Interviewer: The target is a DUF4265 domain-containing protein from Caldilineae, with this sequence: MSANAPENVHFKLTDDLWEAMAPLEGAAVTSLVIWDSSLVDESLEGPITDETRVYVDFELYLEDHILLELYGAAVLPDENSEALVGLDAIGEALSALAAEGAVIQEICADQEEGMVLVLTSESGASLFVAVTAWLQTTWDTLPEDEL

The starting design is a 75-residue minibinder: SYMERIIEEIFSRLPELSEEEREIVRRWLNSQYVIGFEDFIDDFVKYYRRRREEGEENIGKIVYDFLNLKFRRRR

The two are predicted to dock like this:
């Protein structure tokens, strides 16, 4: 595990954890951010472009200051489809969904007890997000003195 | 697009950025798909100006450090 890994990362959506997370079903997504350190090089001139990428780390900023950190997440356009390939394709799909007002429609477990999020727009478009690991925490506004 | 409007507003408030610097800002911010950002632009401009006053000349470092401050929540 890298030195940057959260202490309370979850890998399995157990019944107890699902019960704790179920209230997030229906939550509005305030912001969606791809934030993956493997896409950063020492030039700091922007994230590395990667047309073969399938798994990304990204964050869902939810209402009520709830933050879901998603690690090794794949994005599927349909429940039974292949995952999207390439950072551009992943980003375009997430951006298109988020622009229409995304919500977490469903939180469920796959056959390996991994978490799958179903994100749905107001128009009824959906994306399936299958994660390797995740953490629920909080987000807050940037303090004035940090600016 | 949504992010393009954010980026253009930042550039209008920071006209001193060179085209090379603007390209770096675009690359960082286009990867961020941010929604609900009423304070994002004001916060970035304020942070940028502070970092320049402190002598930081690397726009990429300024943007990356701002994004870490804004979006990384580890503790």
């Amino acid at each position: 595990m890298s030195a940057n890994a959260p202490e309370n990362v979850h890998f399995k959506l157990t019944d107890d954890l699902w019960e704790a997370m179920a209230p997030l079903e229906g939550a509005a997504v305030t912001s969606l951010v791809i934030w993956d350190s493997s896409l950063v090089d020492e030039s700091l001139e922007g994230p590395i472009t990667d047309e073969t990428r399938v798994y990304v780390d990204f964050e869902l900023y939810l209402e009520d200051h709830i933050l879901l950190e998603l690690y090794g997440a794949a994005v599927l356009p349909d429940e039974n489809s292949e995952a999207l390939v390439g950072l551009d394709a992943i980003g375009e799909a997430l951006s298109a969904l988020a622009a229409e007002g995304a919500v977490i429609q469903e939180i469920c477990a796959d056959q390996e007890e991994g978490m799958v999020l179903v994100l749905t727009s107001e128009s009824g478009a959906s994306l399936f997000v299958a994660v390797t690991a995740w953490l629920q925490t909080t987000w807050d506004t940037l303090p004035e003195d940090e600016l | 697009s949504y992010m393009e409007r954010i980026i253009e507003e930042i550039f209008s408030r920071l006209p001193e950025l060179s085209e090379e610097e603007r390209e770096i800002v675009r690359r960082w911010l286009n990867s961020q798909y941010v929604i609900g950002f009423e304070d994002f632009i004001d916060d970035f401009v304020k942070y940028y100006r502070r970092r320049r006053e402190e002598g930081e000349e690397n726009i990429g470092k300024i943007v990356y450090d701002f994004l870490n401050l804004k979006f990384r929540r580890r503790r």

How does it sit on the target?

Designer: Every structure and binding effect discussed here is predicted by computation, not measured. The binder's short strand lies along the target strand running from S31 to W35. Its second helix meets the target's L44 to P47 loop, its third reaches target L147, and its fourth rests against target W35 and Y61.

Interviewer: What does Y47F do?

Designer: Predicted binding is essentially unchanged, so the starting design remains the baseline. In the third helix, tyrosine rests against target L147, whereas phenylalanine only grazes it. The hydroxyl appears to matter little.

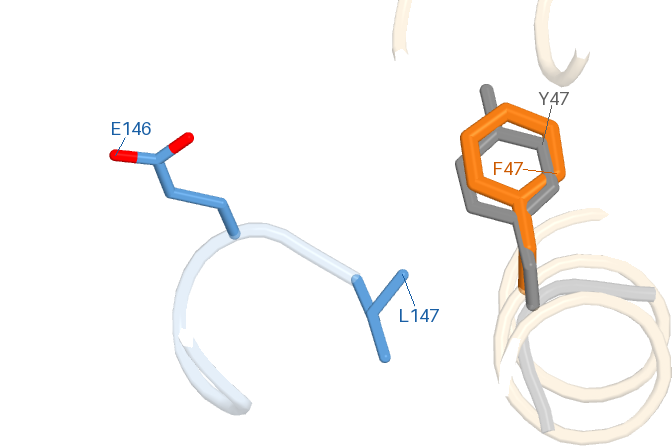
Y47F, with the old side chain in gray, the new one in orange, and target E146 and L147 in blue. Only one of the repeated predictions is pictured each time, with dashes for its possible hydrogen bonds; only those that persist from model to model count as bonds in the text.

Interviewer: And R73L, in the binder's tail?

Designer: It is predicted to bind about as well and is not kept. Leucine trades a hydrogen bond to the backbone of target D140 for contact with target W35, which binder R72 stops touching. These changes may offset each other.

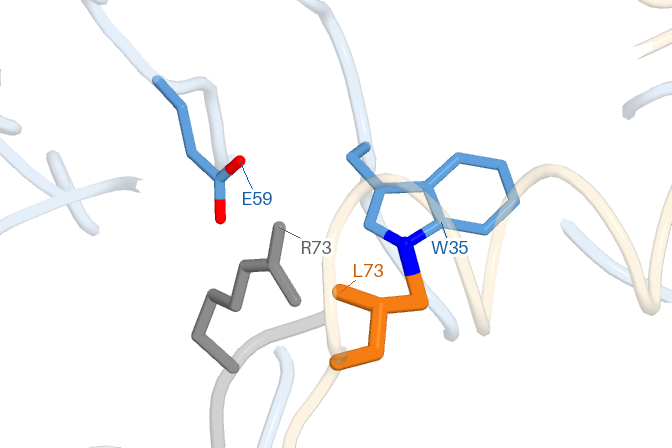
R73L beside target W35 and E59, with the old binder overlaid on the new pose.

Interviewer: What about G60V, in the fourth helix?

Designer: Predicted binding is weaker. The glycine sits at the edge of target L44, and with valine the binder cannot be placed reliably. A branched side chain may crowd this spot or suit the helix poorly.

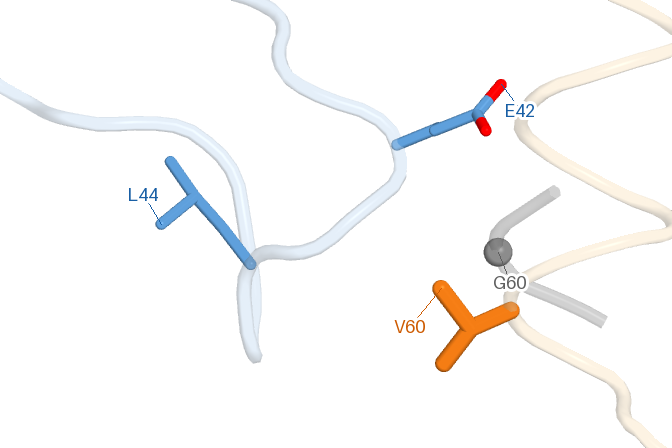
G60V with target E42 and L44.

Interviewer: How does Y33S/D43S fare?

Designer: Predicted affinity decreases sharply. In the baseline, binder Y33 lies against target I34, G91 and S95, while binder D43 meets target L147. Small serines may leave those surfaces uncovered, but the variant's placement is uncertain and neither edit is isolated.

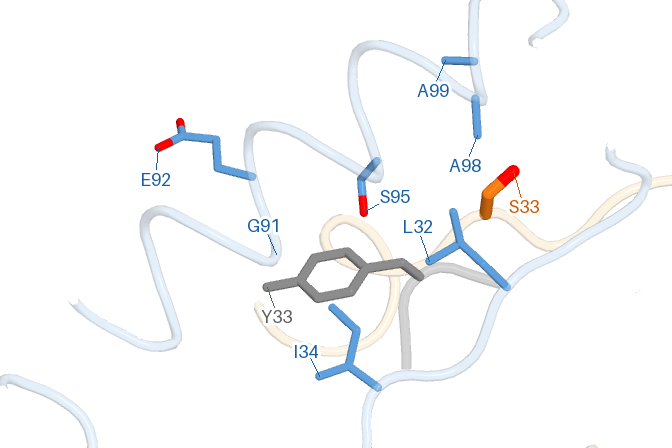
Y33S among target residues including I34, G91 and S95.

Interviewer: What happens with R27E/R73A?

Designer: It is predicted to bind far worse, with no dependable bound arrangement. The original arginines, R27 and R73, hydrogen-bond to the backbones of target E45 and D140, respectively. Glutamate near target E45 could be repelled, though the alanine may also contribute.

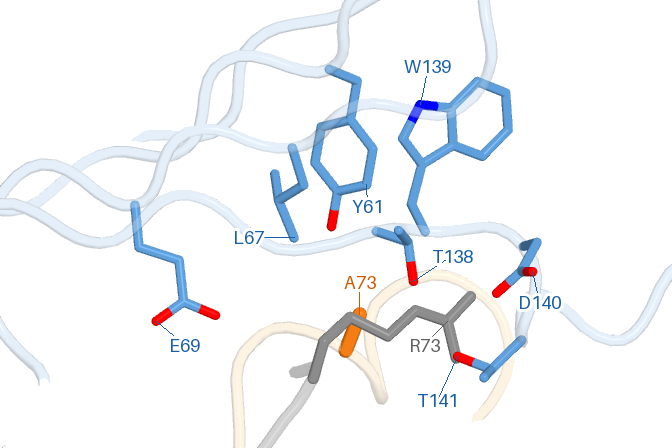
R73A with target residues including Y61, W139 and D140.

Interviewer: And N58D, in the loop before the fourth helix?

Designer: Predicted binding is improved, and this variant becomes the baseline. Asparagine has no consistent target contact, and aspartate only brushes target L44. Elsewhere, binder Y33 and I35 gain backbone pairing with target I34 and L32, while I35 gives up its bond to target S31. Better strand pairing may explain the gain, though how the loop edit produces it is unclear.

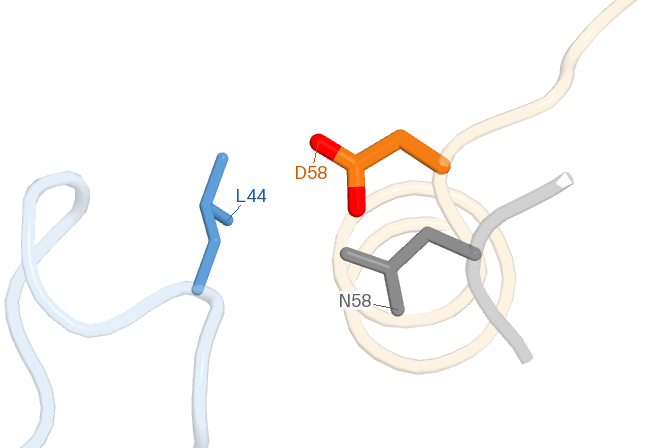
N58D beside target L44.

Interviewer: What does N30F/R73I do to that baseline?

Designer: Predicted binding is reduced. Binder position 30, in the second helix, stays at the fringe of the interface. R73 now has a salt bridge to target E59, which isoleucine loses while still touching target W35. Binder I24 also loses contact with target E45. No single change can be blamed.

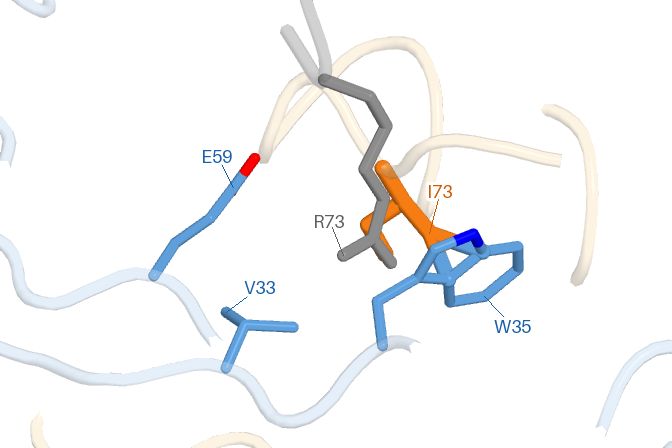
R73I with target V33, W35 and E59.

Interviewer: How about G36A/F37Y, just after the binder's strand?

Designer: Predicted binding is much weaker. Binder G36 skims target T30 and S31, and F37 nestles against target S31, L32 and Y61. The variant has no reliable placement. An added methyl could restrict the loop, or an added hydroxyl could fit badly where the ring sits.

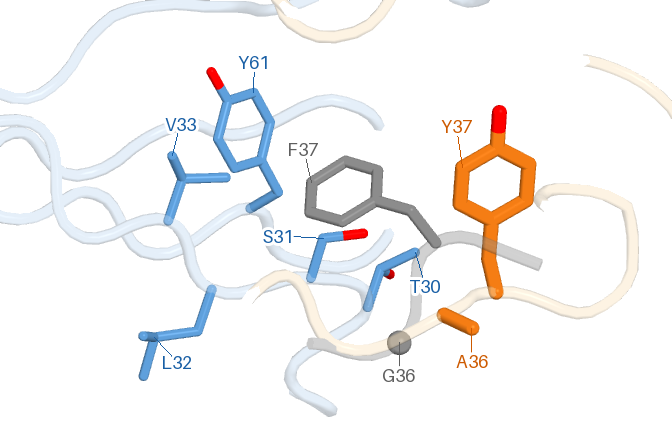
G36A/F37Y with target T30, S31, L32, V33 and Y61.

Interviewer: And Y2F, in the first helix?

Designer: It is predicted to bind worse. Binder Y2 makes a backbone hydrogen bond to target E92 and leans on target S95, while phenylalanine only grazes both. Binder L69 gains contact with target E146. The helix end may shift, but these contacts do not establish a need for tyrosine.

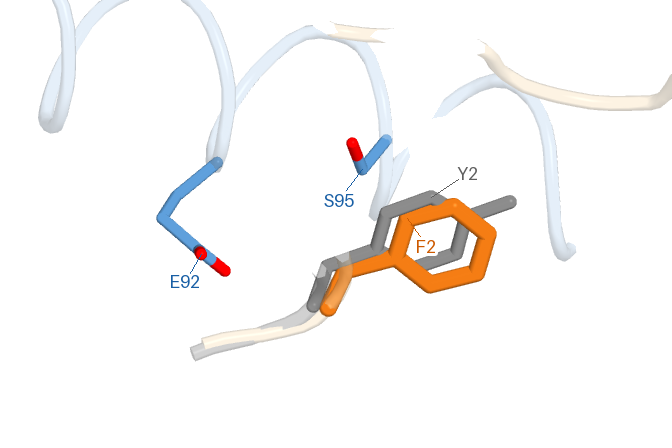
Y2F beside target E92 and S95.

Interviewer: What comes of I35M/K46V?

Designer: Predicted affinity decreases greatly, and the bound position becomes uncertain. Binder I35 pairs with target L32 and fits against L32, L94 and S95, while binder K46 forms a salt bridge with target E144 and touches L147. Methionine lacks isoleucine's strand-favoring branch, and valine cannot pair with a charge. Either could matter.

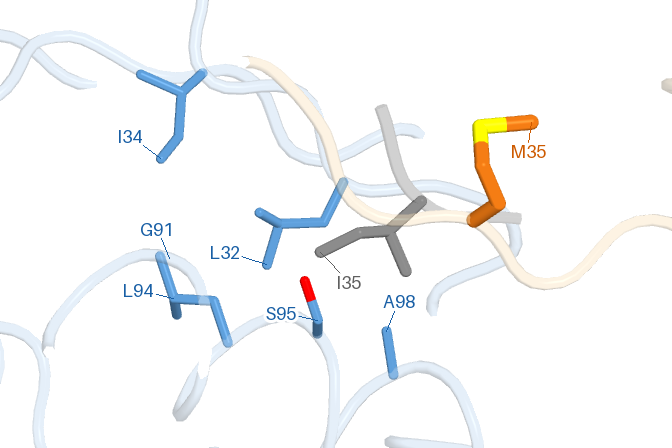
I35M among target residues including L32, L94 and S95.

Interviewer: What about Q32V, in the binder's strand?

Designer: Predicted binding is much stronger, so Q32V joins N58D in the baseline. Both glutamine and valine lie against target W35, but now binder F71 reaches that ring too. Valine is nonpolar and favors strands, so it plausibly steadies this segment and builds a better hydrophobic patch around the tryptophan.

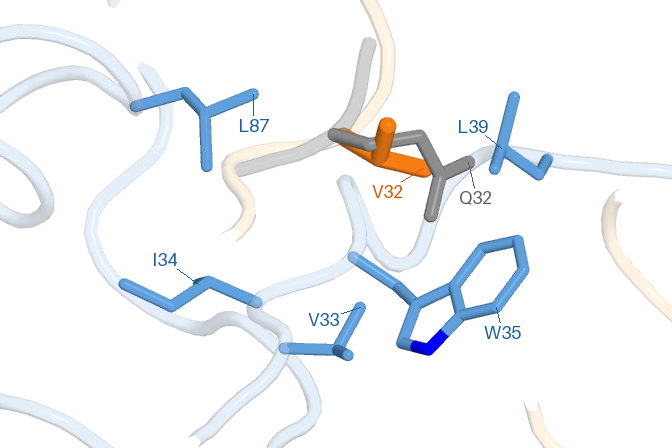
Q32V with target residues including V33, I34 and W35.

Interviewer: And L67Q, in the fourth helix?

Designer: That variant is predicted to bind far worse. Leucine and glutamine both contact target W35, so the difference probably lies in chemistry. A polar amide is costly to shield from water without a hydrogen-bond partner, whereas leucine suits an aromatic surface.

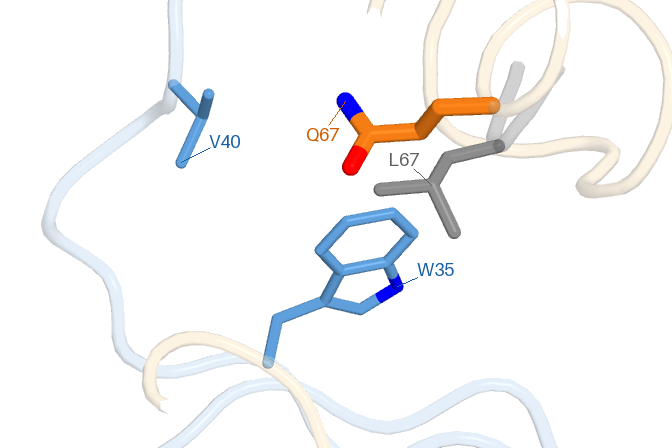
L67Q beside target W35 and V40.

Interviewer: What does N30L do?

Designer: Predicted affinity stays about level, and the edit is left out. Either side chain only skims target T49 and L87, so leucine probably has little to bury itself against. At target L147, binder L69 gains contact as K46 loses it.

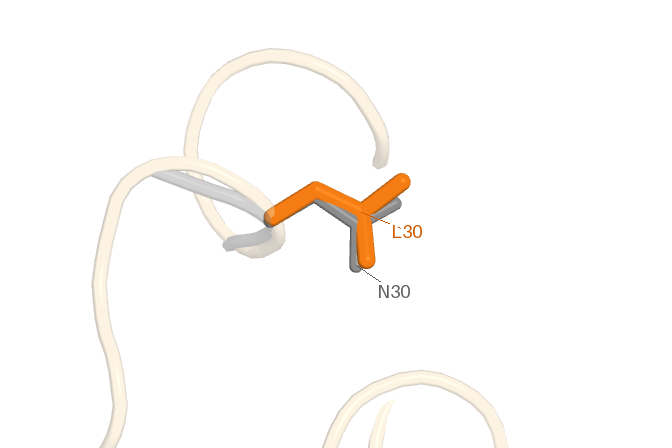
N30L, with no target residue near enough to be drawn.

Interviewer: How does Y2N/N30R fare?

Designer: Predicted affinity increases, and both edits enter the baseline. By this stage binder Y2 has no stable target contact, and asparagine just brushes target E92. Arginine at binder position 30 keeps only a light touch on target T49 and L87. Its charge might suit this acidic target, but the contacts do not explain the gain, and neither edit can take sole credit.

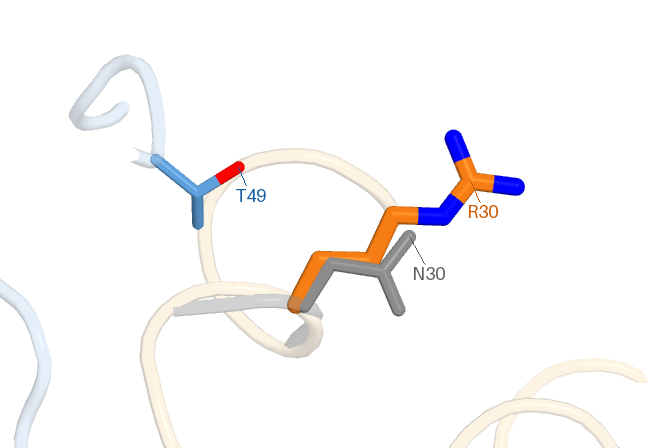
N30R beside target T49.

Interviewer: And R27M/F37L?

Designer: Predicted binding is greatly reduced. Binder R27 forms a salt bridge with target E45 and touches G46, whereas methionine rests on target P47. Leucine keeps F37's contact with target S31 but loses L32 and Y61. Binder I24, Y33 and R73 also lose packing. Lost charge pairing and a missing aromatic ring are both plausible causes.

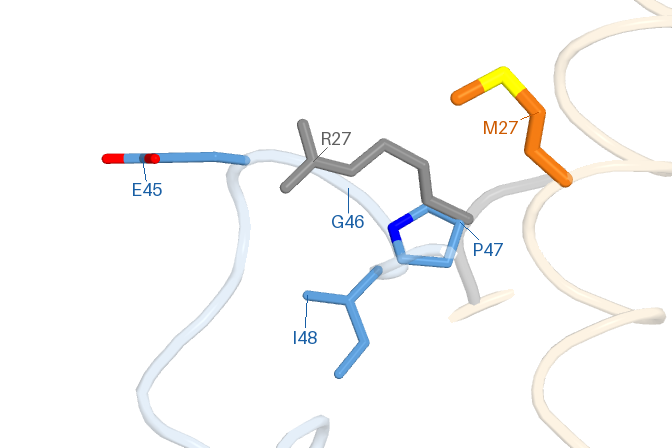
R27M with target E45, G46, P47 and I48.

Interviewer: What happens with G36H/F66E?

Designer: It is predicted to bind much worse. Histidine presses against target S31 and A98 in place of glycine's backbone hydrogen bond to S31. Glutamate loses F66's faint contact with target L147. Binder R27 also loses its salt bridge, and L69 parts from target L142 and E146. Crowding in the loop or a disturbed fourth helix could be responsible.

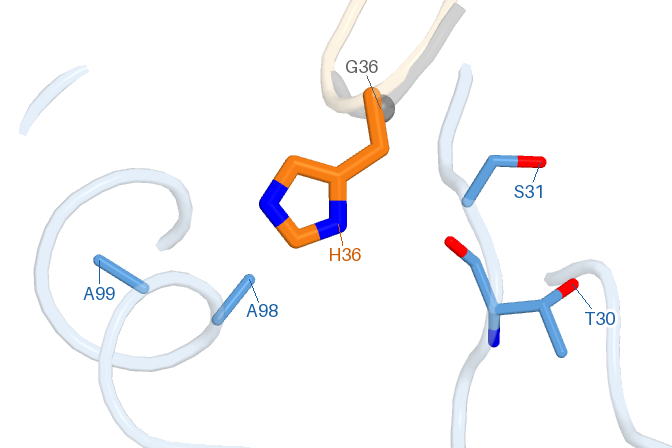
G36H with target T30, S31, A98 and A99.

Interviewer: How about I24V, in the second helix?

Designer: Predicted binding is about the same, so the baseline stands. Valine still reaches target E45, suggesting that a smaller nonpolar side chain suffices. Binder K61 gains contact with target L44, while R73 loses its salt bridge to target E59.

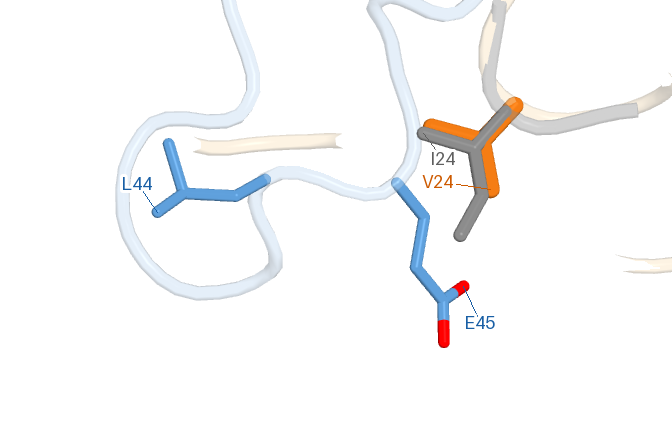
I24V beside target L44 and E45.

Interviewer: And Y33M?

Designer: Predicted affinity decreases. Methionine preserves the backbone pairing with target I34 and the packing against I34, L87 and G91, but loses tyrosine's contact and hydrogen bond with target E92. The salt bridges of binder R27 and R73 also disappear. Tyrosine probably suits this site by offering both a broad ring and a polar tip.

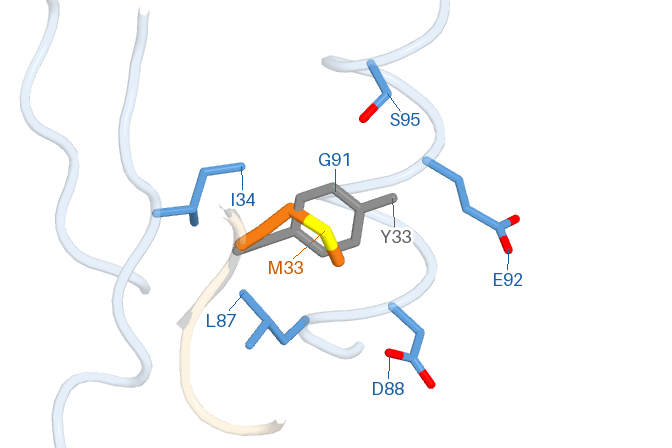
Y33M among target residues including I34, L87, G91 and E92.

Interviewer: What does K61N do, in the fourth helix?

Designer: It leaves predicted binding practically unchanged and is not adopted. Lysine has no persistent target contact in this baseline, and asparagine only grazes target L44. Binder R73 again loses its salt bridge to target E59, suggesting that this pairing is dispensable.

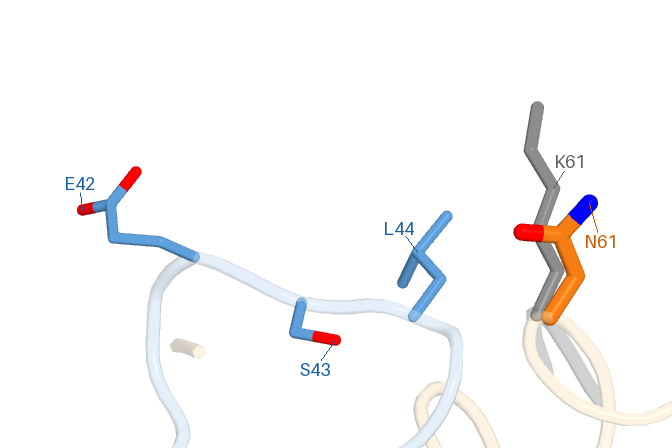
K61N with target E42, S43 and L44.

Interviewer: Which design comes out best overall?

Designer: The one carrying Y2N/N30R/Q32V/N58D, which is predicted to bind far better than the start and has a confidently modelled interface. Its sequence is: SNMERIIEEIFSRLPELSEEEREIVRRWLRSVYVIGFEDFIDDFVKYYRRRREEGEEDIGKIVYDFLNLKFRRRR

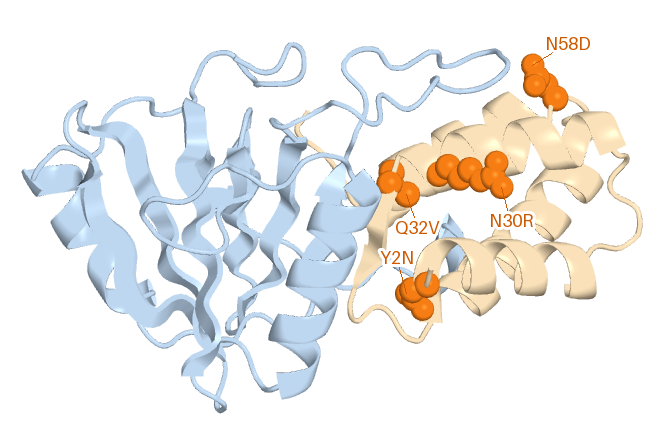
The final complex, with the target in pale blue, the binder in pale orange, and side chains that differ from the start as orange spheres.

Interviewer: So what does this target want from a binder?

Designer: The predictions favor a short strand that pairs with the backbone of target L32 and I34, together with nonpolar side chains around target W35. The clearest evidence comes from single edits at binder positions 32 and 67, where valine and leucine each do far better than glutamine. Binder F71 completes that patch. At binder position 33, tyrosine is favored over methionine, probably because it also reaches target E92.

The models also support keeping the binder's branched I35, small G36 and aromatic F37, along with positive R27 and K46 facing target E45 and E144. That advice is less certain, because those positions change only in paired edits. Binder positions 24, 47, 61 and 73 each tolerate a substitution, as does 30, and the retained edits at 2, 30 and 58 suggest that the interface's margins can matter too.

The predictions argue against glutamine at binder positions 32 and 67 beside target W35, against valine in place of binder G60 and, more tentatively, against enlarging G36 or removing the positive charges at 27 and 46.